Scientist: This site mixes exposed strands and loops, with small hydrophobic side chains among charged and polar ones. How does a binder cover the greasy parts without stranding polar groups away from water? The target is 2,4-dihydroxyhept-2-ene-1,7-dioic acid aldolase from Alphaproteobacteria: MPASRAVVPTASASRYLQQLCKHWGHKFEVSFDPTAGKVALPSGPVELAASDTVLEVTCRIEGEGDLPRMQQVVADHLNRFAHREGELQFDWQPLA

The starting nanobody is: DVQLVESGGGSVQAGGSLRLSCAASGRISSNAIYAWFRQAPGKEREFVVAITWSSGRKSYADSVKGRFTISVDNAKDTVYLQMNSLKPEDTAVYYCAAYQISESGSGVKEYWGLGTQVTVSS

Here is the predicted structure of the unmutated complex.
């Protein structure tokens, strides 16, 4: 199944993770804490990991879906929270 | 193992320029990301700029866009930060970081330099 990961250097990784998970918790199944999160989107899971200096995001297709579209949805949502650091750049790398 | 050494810091007047260097002493993977962070006294560490080695894709914090430029020299395994139009608010210790990404999904390994001081006088 297609999967990809992006690693985003940031000083605000935990804040972005929690904001995204709280936002999507109204629509989807979500579990999270300050360092890890998982969101069950219709196309498949999004997993997030946060440290003090980096946000790691993994997108995986498990049903019907388009990985580039899933990637864009996730990136667009995270960038709505990124007002303090400027626009986040997601360089998606395929996973085996 | 990668070791990072920053250089090029110093004192300049507002409006001046400095070029920071970050030399890597170990093997760097093609999917590594290099970044600069900075921290001023009494403030939280903040993101400045990053570059992905393989794609050349760059990202800049809004506060430095148009003034700072990141670049790489593949032959020297060195990342540069050209800082122009410096302001007193740019005063900080600047840290170089490198992130090695496993394609198999085994996580991210971080490497950090010891930092170099940049001081901008008004």
């Amino acid at each position: 199944m297609p999967a990809s990961r992006a690693v985003v250097p940031t000083a605000s990784a935990s804040r972005y993770l929690q904001q995204l998970c709280k936002h999507w918790g109204h629509k989807f199944e979500v579990s999270f804490d300050p360092t890890a999160g998982k969101v069950a989107l219709p196309s498949g899971p999004v997993e997030l990991a946060a440290s003090d200096t980096v946000l790691e995001v993994t997108c995986r297709i498990e049903g019907e879906g388009d990985l580039p579209r899933m990637q864009q949805v996730v990136a667009d949502h995270l960038n709505r929270f990124a007002h303090r650091e400027g626009e986040l750049q997601f360089d998606w790398q395929p996973l085996a | 193992d990668v070791q990072l050494v920053e250089s090029g810091g110093g004192s300049v007047q507002a409006g001046g320029s400095l070029r920071l260097s970050c030399a890597a002493s170990g093997r760097i993977s093609s999917n590594a990301i290099y970044a600069w962070f900075r921290q001023a006294p009494g403030k939280e560490r903040e993101f400045v700029v990053a570059i992905t080695w393989s794609s050349g894709r760059k990202s800049y914090a809004d506060s430095v866009k148009g003034r700072f430029t990141i670049s790489v020299d593949n032959a020297k395994d060195t990342v540069y930060l050209q800082m122009n139009s410096l302001k007193p608010e740019d005063t900080a210790v600047y840290y170089c970081a490198a992130y090695q990404i496993s394609e198999s999904g085994s996580g991210v390994k971080e490497y950090w330099g010891l930092g170099t001081q940049v001081t901008v006088s008004s």

Colleague: The structures are models, and every effect on binding comes from computation rather than experiment. Numbering is sequential along each chain, with no antibody scheme. Each mutant is compared with the baseline, the best design so far.

Scientist: What does I33S+Y99S do, in CDR1 and CDR3?

Colleague: It is predicted to weaken binding drastically. Binder Ile33 originally covers target Val7 and Pro9, while Tyr99 rests against target Pro9 and Val54 and hydrogen-bonds to Thr53. The mutant has no reliable pose, plausibly because serines leave that hydrophobic patch uncovered.

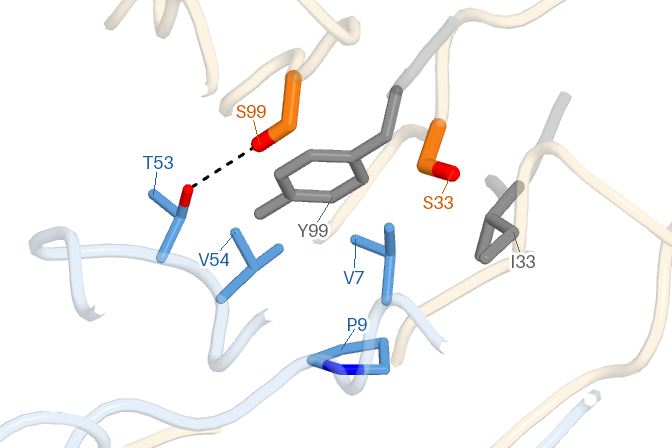
Y99S and I33S near target Val7, Pro9, Thr53 and Val54, with old side chains gray, new ones orange and target residues blue. Dashes in these pictures mark polar contacts in a single prediction; only those that persist from model to model count as bonds in the text.

Scientist: And A50P+S54Q, both in CDR2?

Colleague: Expect sharply reduced affinity. Binder Ala50 touches target Pro9 and Ser54 grazes target Gln93, but neither replacement keeps a steady contact. Binder Phe37 also leaves Pro9. Proline may distort the strand, though its effect is not isolated.

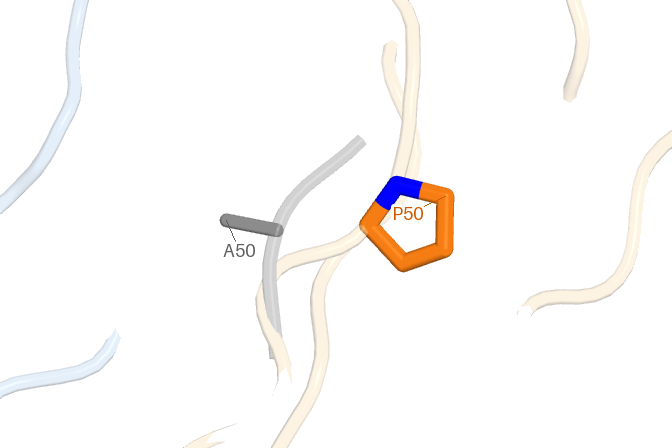
A50P, with the old binder overlaid on the new pose and no target residue close enough to draw.

Scientist: What about I33V+E110L?

Colleague: Binding is predicted to weaken greatly. Binder Val33 keeps target Pro9 but loses Val7. In CDR3, leucine cannot make Glu110's hydrogen bonds to target Ser51 and Thr53. Either loss could contribute.

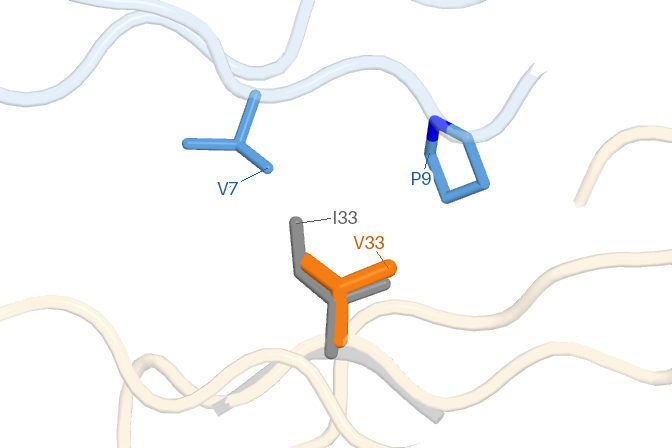
I33V beside target Val7 and Pro9.

Scientist: How does A50S+Y99W fare?

Colleague: Affinity is expected to stay about the same. Binder Ser50 still touches target Pro9. Trp99 gives up tyrosine's hydrogen bonds to target Thr53 but spans Val7, Pro9 and Val54, so broader hydrophobic coverage may compensate.

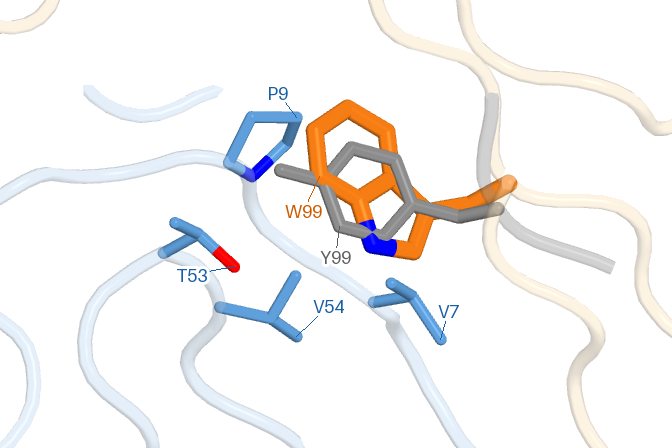
Y99W with target Val7, Pro9, Thr53 and Val54.

Scientist: Take S55D+G105S, in CDR2 and CDR3.

Colleague: Little change in binding is predicted. Binder Asp55 replaces a hydrogen bond to target Asp91 with a nearby like charge. Meanwhile Ser105 bonds through its backbone to target Arg5, which glycine only brushes. These effects might offset each other.

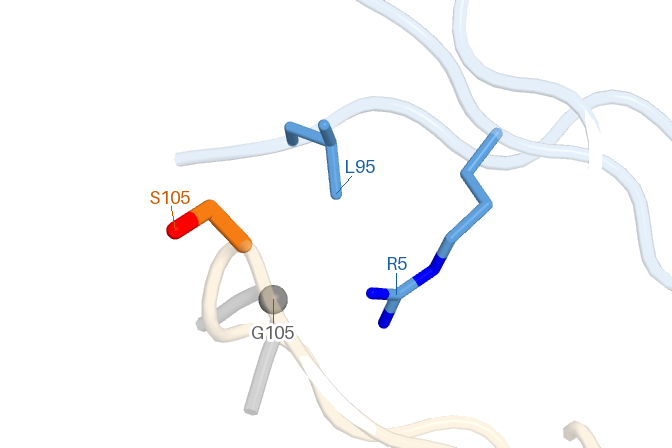
G105S near target Arg5 and Leu95.

Scientist: What happens with S55T+Y99F?

Colleague: The pair is expected to leave affinity essentially unchanged. Binder Thr55 loses serine's hydrogen bond to target Asp91. Phe99 cannot hydrogen-bond to target Thr53, but lies against it, Pro9 and Val54, apparently preserving the useful packing.

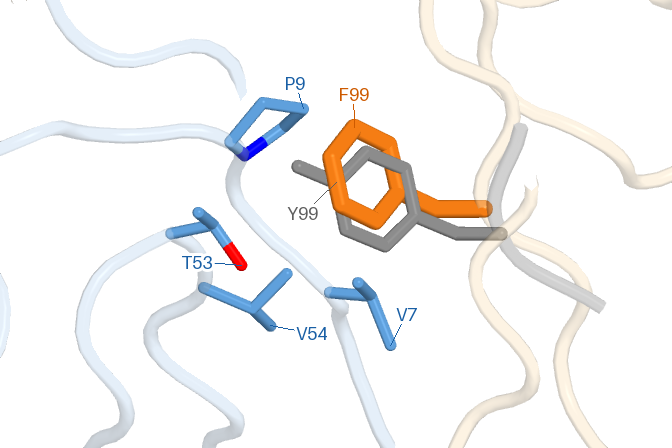
Y99F with target Val7, Pro9, Thr53 and Val54.

Scientist: And S55T alone?

Colleague: Predicted binding holds steady. Threonine retains a hydroxyl yet only skims target Asp91, suggesting that serine's hydrogen bond is dispensable in this baseline.

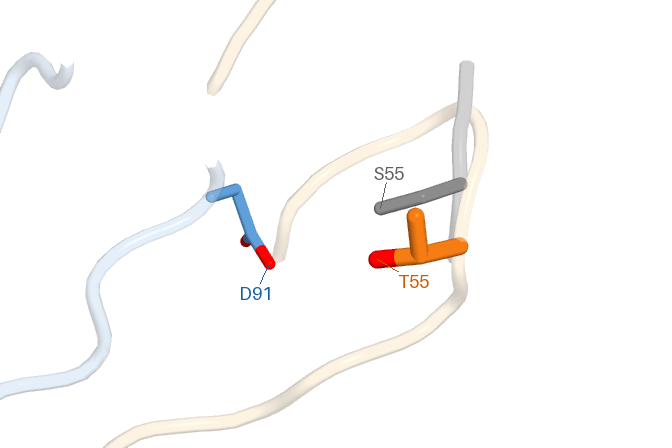
S55T beside target Asp91.

Scientist: What does A35F do in CDR1?

Colleague: It is expected to reduce affinity severely. Binder Ala35 touches target Pro9, and phenylalanine extends to Thr53 and Val54 too. However, binder Ile33 and Tyr99 both lose Pro9. The ring probably crowds its neighbours off a surface they already cover well.

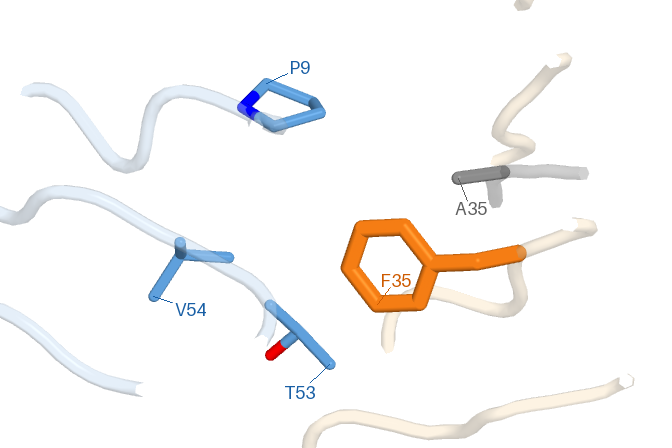
A35F with target Pro9, Thr53 and Val54.

Scientist: How about Y99R?

Colleague: That is predicted to weaken binding. Arginine keeps target Val54 and forms a salt bridge with Glu56, but the pose shifts. Binder positions 33, 35, 37 and 99 all lose target Pro9, and binder Glu110 approaches the like charge of target Asp52. The salt bridge seems poor compensation for aromatic packing.

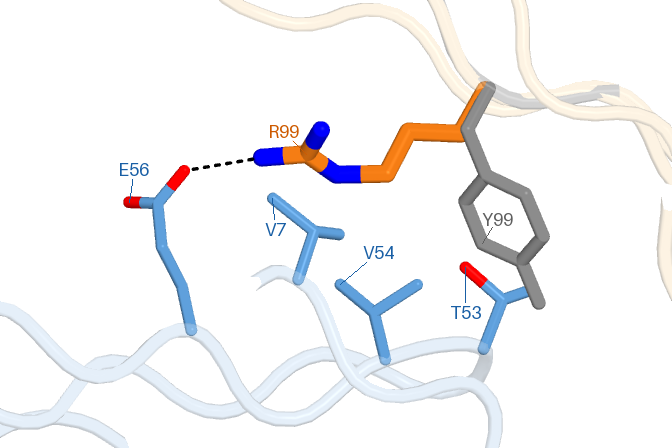
Y99R with target Val7, Thr53, Val54 and Glu56, the old binder overlaid on the new pose.

Scientist: What comes of I33N+G105P?

Colleague: No real change in affinity is expected. Binder Asn33 trades hydrophobic contact for a hydrogen bond to target Val7's backbone, and Pro105's backbone bonds to target Arg5. Around target Asp91, bonds from binder Trp53 and Ser54 replace those from Thr52 and Arg57. Position 33 can apparently be polar, at least in this pairing.

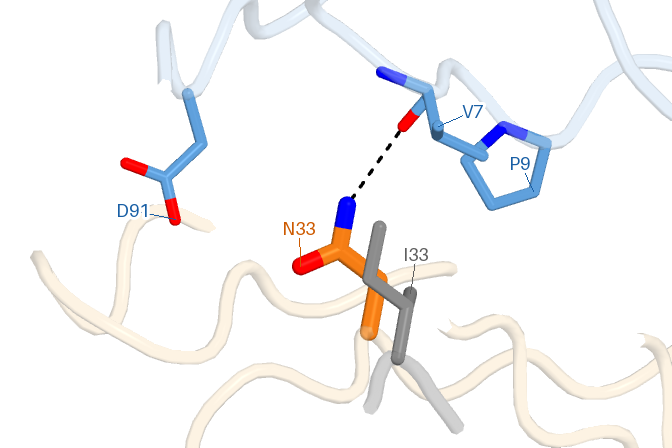
I33N with target Val7, Pro9 and Asp91.

Scientist: And S55P+S106Y?

Colleague: Binding is predicted to remain similar. Binder Pro55 lacks the hydroxyl that bonds to target Asp91. In CDR3, Ser106 only grazes target Arg5, whereas tyrosine reaches a hydrogen bond with target Glu47, perhaps an even exchange.

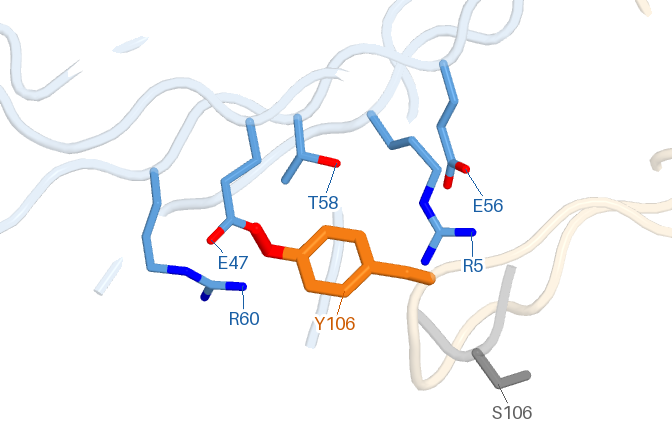
S106Y near target Arg5, Glu47 and Glu56, the old binder overlaid on the new pose.

Scientist: What about Y99F by itself?

Colleague: Expected affinity stays level. The hydrogen bonds to target Thr53 disappear while the ring covers Pro9, Thr53 and Val54. This suggests that the ring matters more than the hydroxyl.

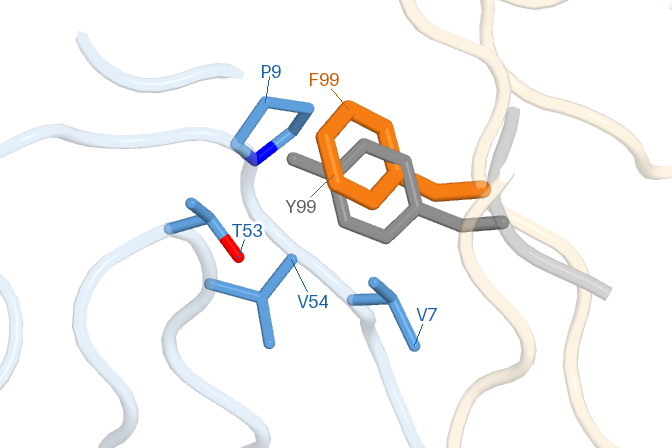
Y99F against target Val7, Pro9, Thr53 and Val54.

Scientist: How does G105A+V108A turn out, within CDR3?

Colleague: It is predicted to leave binding much as it is. Binder Ala108 keeps target Val7 and exchanges valine's packing against Glu56 for a backbone hydrogen bond. Binder Gly107 also bonds to Glu56, and Ala105 to target Arg5. Backbone contacts may make up for the smaller side chain.

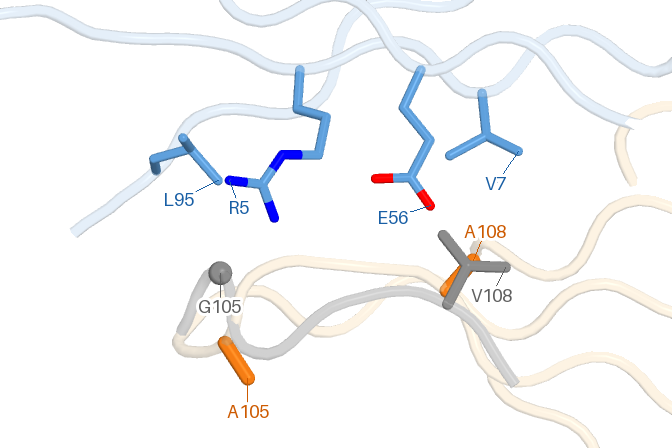
V108A and G105A with target Arg5, Val7, Glu56 and Leu95.

Scientist: What does T52N+G105A give?

Colleague: This pair is expected to enhance affinity, and it becomes the baseline. Like threonine, Asn52 in CDR2 touches and hydrogen-bonds to target Asp91, while Ala105 only brushes target Arg5. Binder framework residue Asp62 gains a backbone-to-backbone hydrogen bond with target Glu85. The amide may suit Asp91 better, but neither mutation is isolated.

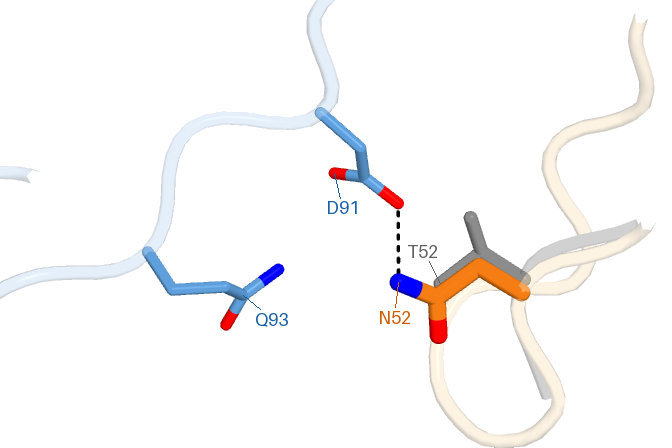
T52N beside target Asp91 and Gln93.

Scientist: On that baseline, what about Y99F+S104N?

Colleague: Weaker binding is predicted. Phe99 again keeps the packing without hydrogen bonds to target Thr53. In CDR3, Ser104's backbone bonds to target Arg5 in this baseline, but Asn104 has no lasting contact, and binder Asp62 loses its new bond. Suspicion falls on S104N, although Y99F's neutral result comes from the earlier baseline.

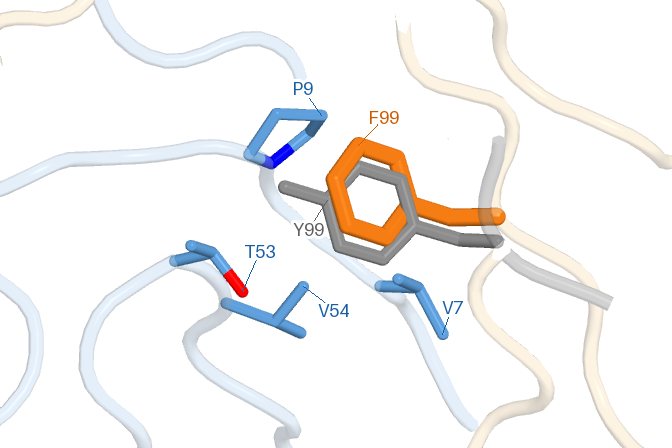
Y99F among target Val7, Pro9, Thr53 and Val54.

Scientist: And I33L+R57K?

Colleague: Affinity is expected to be roughly unchanged. Binder Leu33 covers target Val7 and Pro9 as isoleucine does. Lys57 in CDR2 stays against target Asp91 but drops arginine's hydrogen bond to Gln89. Preserving hydrophobic bulk and positive charge seems sufficient here.

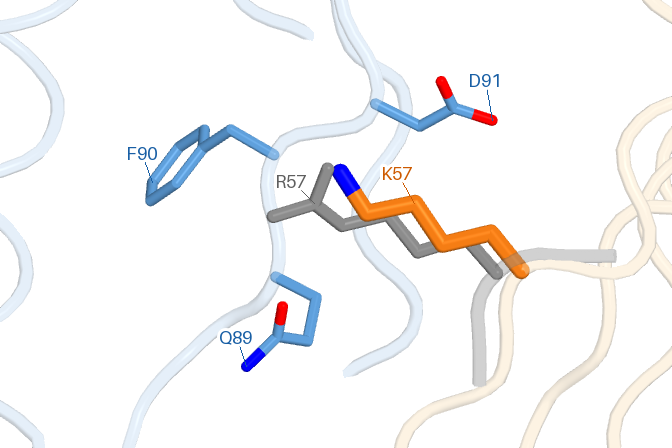
R57K with target Gln89, Phe90 and Asp91.

Scientist: What is the effect of S55T+S106P?

Colleague: It is predicted to strengthen binding, so both mutations carry forward. Binder Thr55 now retains the hydrogen bond to target Asp91 and adds packing. Pro106 grazes target Glu56, where serine has no steady contact, and binder Gly107 gains a backbone bond to Glu56. Proline may steady the loop, but S55T could also behave differently beside Asn52, so credit remains uncertain.

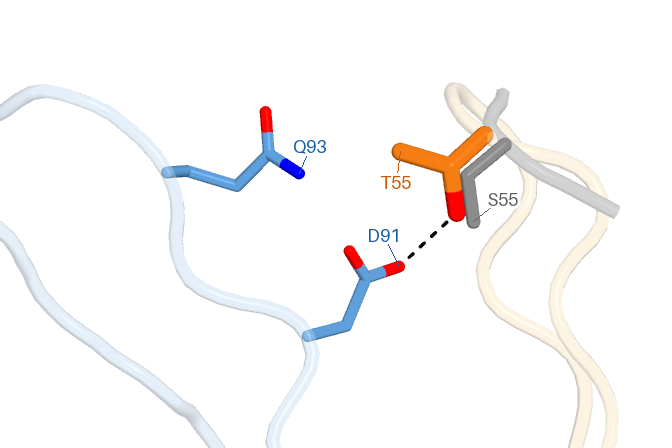
S55T near target Asp91 and Gln93.

Scientist: How does T55K+G107Y compare?

Colleague: It is expected to reduce affinity. Binder Lys55 touches target Asp91 but forms no salt bridge, hydrogen-bonding instead to the backbone of target Trp92. Tyr107 loses glycine's backbone bond to target Glu56. The loop may need glycine's flexibility, though either mutation could be responsible.

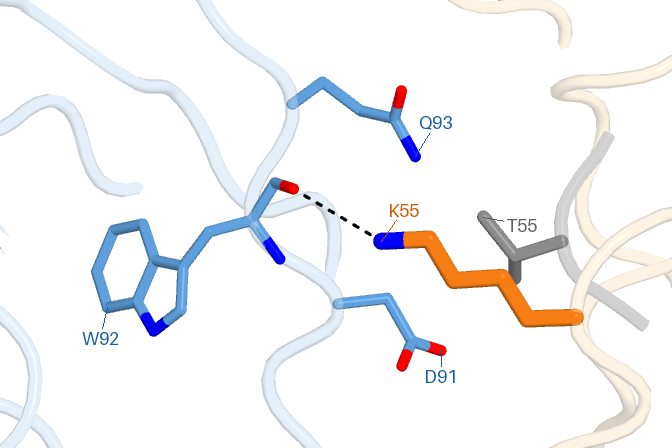
T55K with target Asp91, Trp92 and Gln93.

Scientist: And I101P, in CDR3?

Colleague: Stronger binding is predicted, and it joins the baseline. Proline keeps isoleucine's contact with target Val7, while binder Tyr99 gains packing against target Thr53 and Val108 against target Glu56. Its ring restricts the backbone, which may hold CDR3 in a shape that fits.

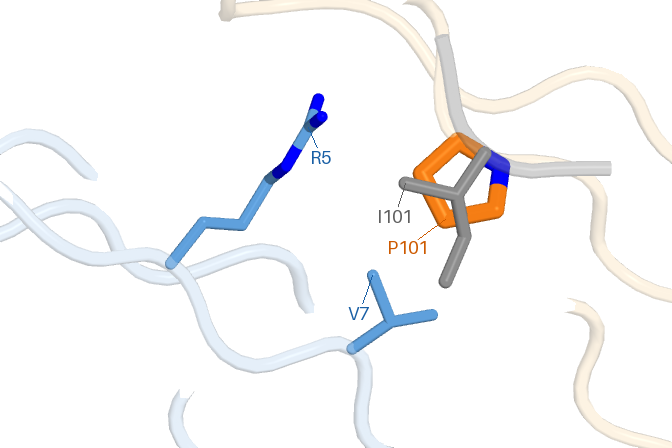
I101P beside target Arg5 and Val7.

Scientist: Which design comes out best overall?

Colleague: The one carrying T52N+S55T+I101P+G105A+S106P. It has a confidently modelled interface and is expected to enhance affinity greatly over the start: DVQLVESGGGSVQAGGSLRLSCAASGRISSNAIYAWFRQAPGKEREFVVAINWSTGRKSYADSVKGRFTISVDNAKDTVYLQMNSLKPEDTAVYYCAAYQPSESAPGVKEYWGLGTQVTVSS

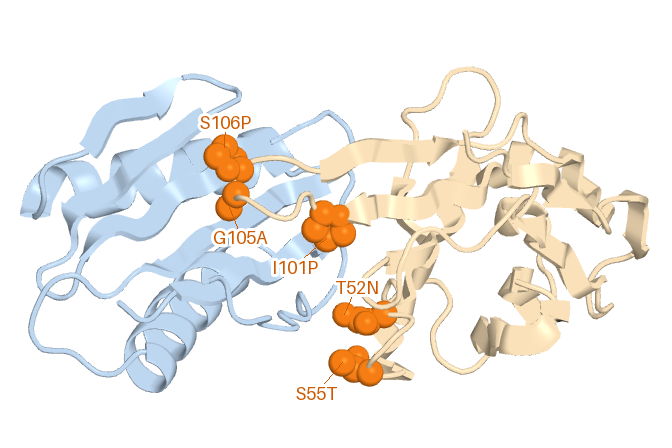
The whole final complex, with the target pale blue, the binder pale orange and side chains that differ from the start as orange spheres.

Scientist: So what does this target want from a binder?

Colleague: The predictions favor close coverage of target Val7, Pro9 and Val54. That means an aromatic ring at binder position 99, a small residue at 35 and probably at 50, and framework Phe37 and Phe47 against Pro9. Isoleucine or leucine serves at 33, although asparagine is tolerated in one pairing.

Around that patch, they favor hydrogen-bond donors at binder positions 52 and 55 and a positive side chain at 57 facing target Asp91, with binder Glu110 meeting target Ser51 and Thr53. In CDR3, they favor Pro101 and, in combination with other mutations, Ala105 and Pro106, with the backbone bonding to target Arg5 and Glu56.

They disfavor bulk at binder position 35 and arginine at 99. With less certainty, because the mutations come in pairs, they argue against serines at both 33 and 99, proline at 50, and replacing Ser104, Gly107 or Glu110. Above all, they disfavor new contacts gained at the cost of the packing around target Pro9.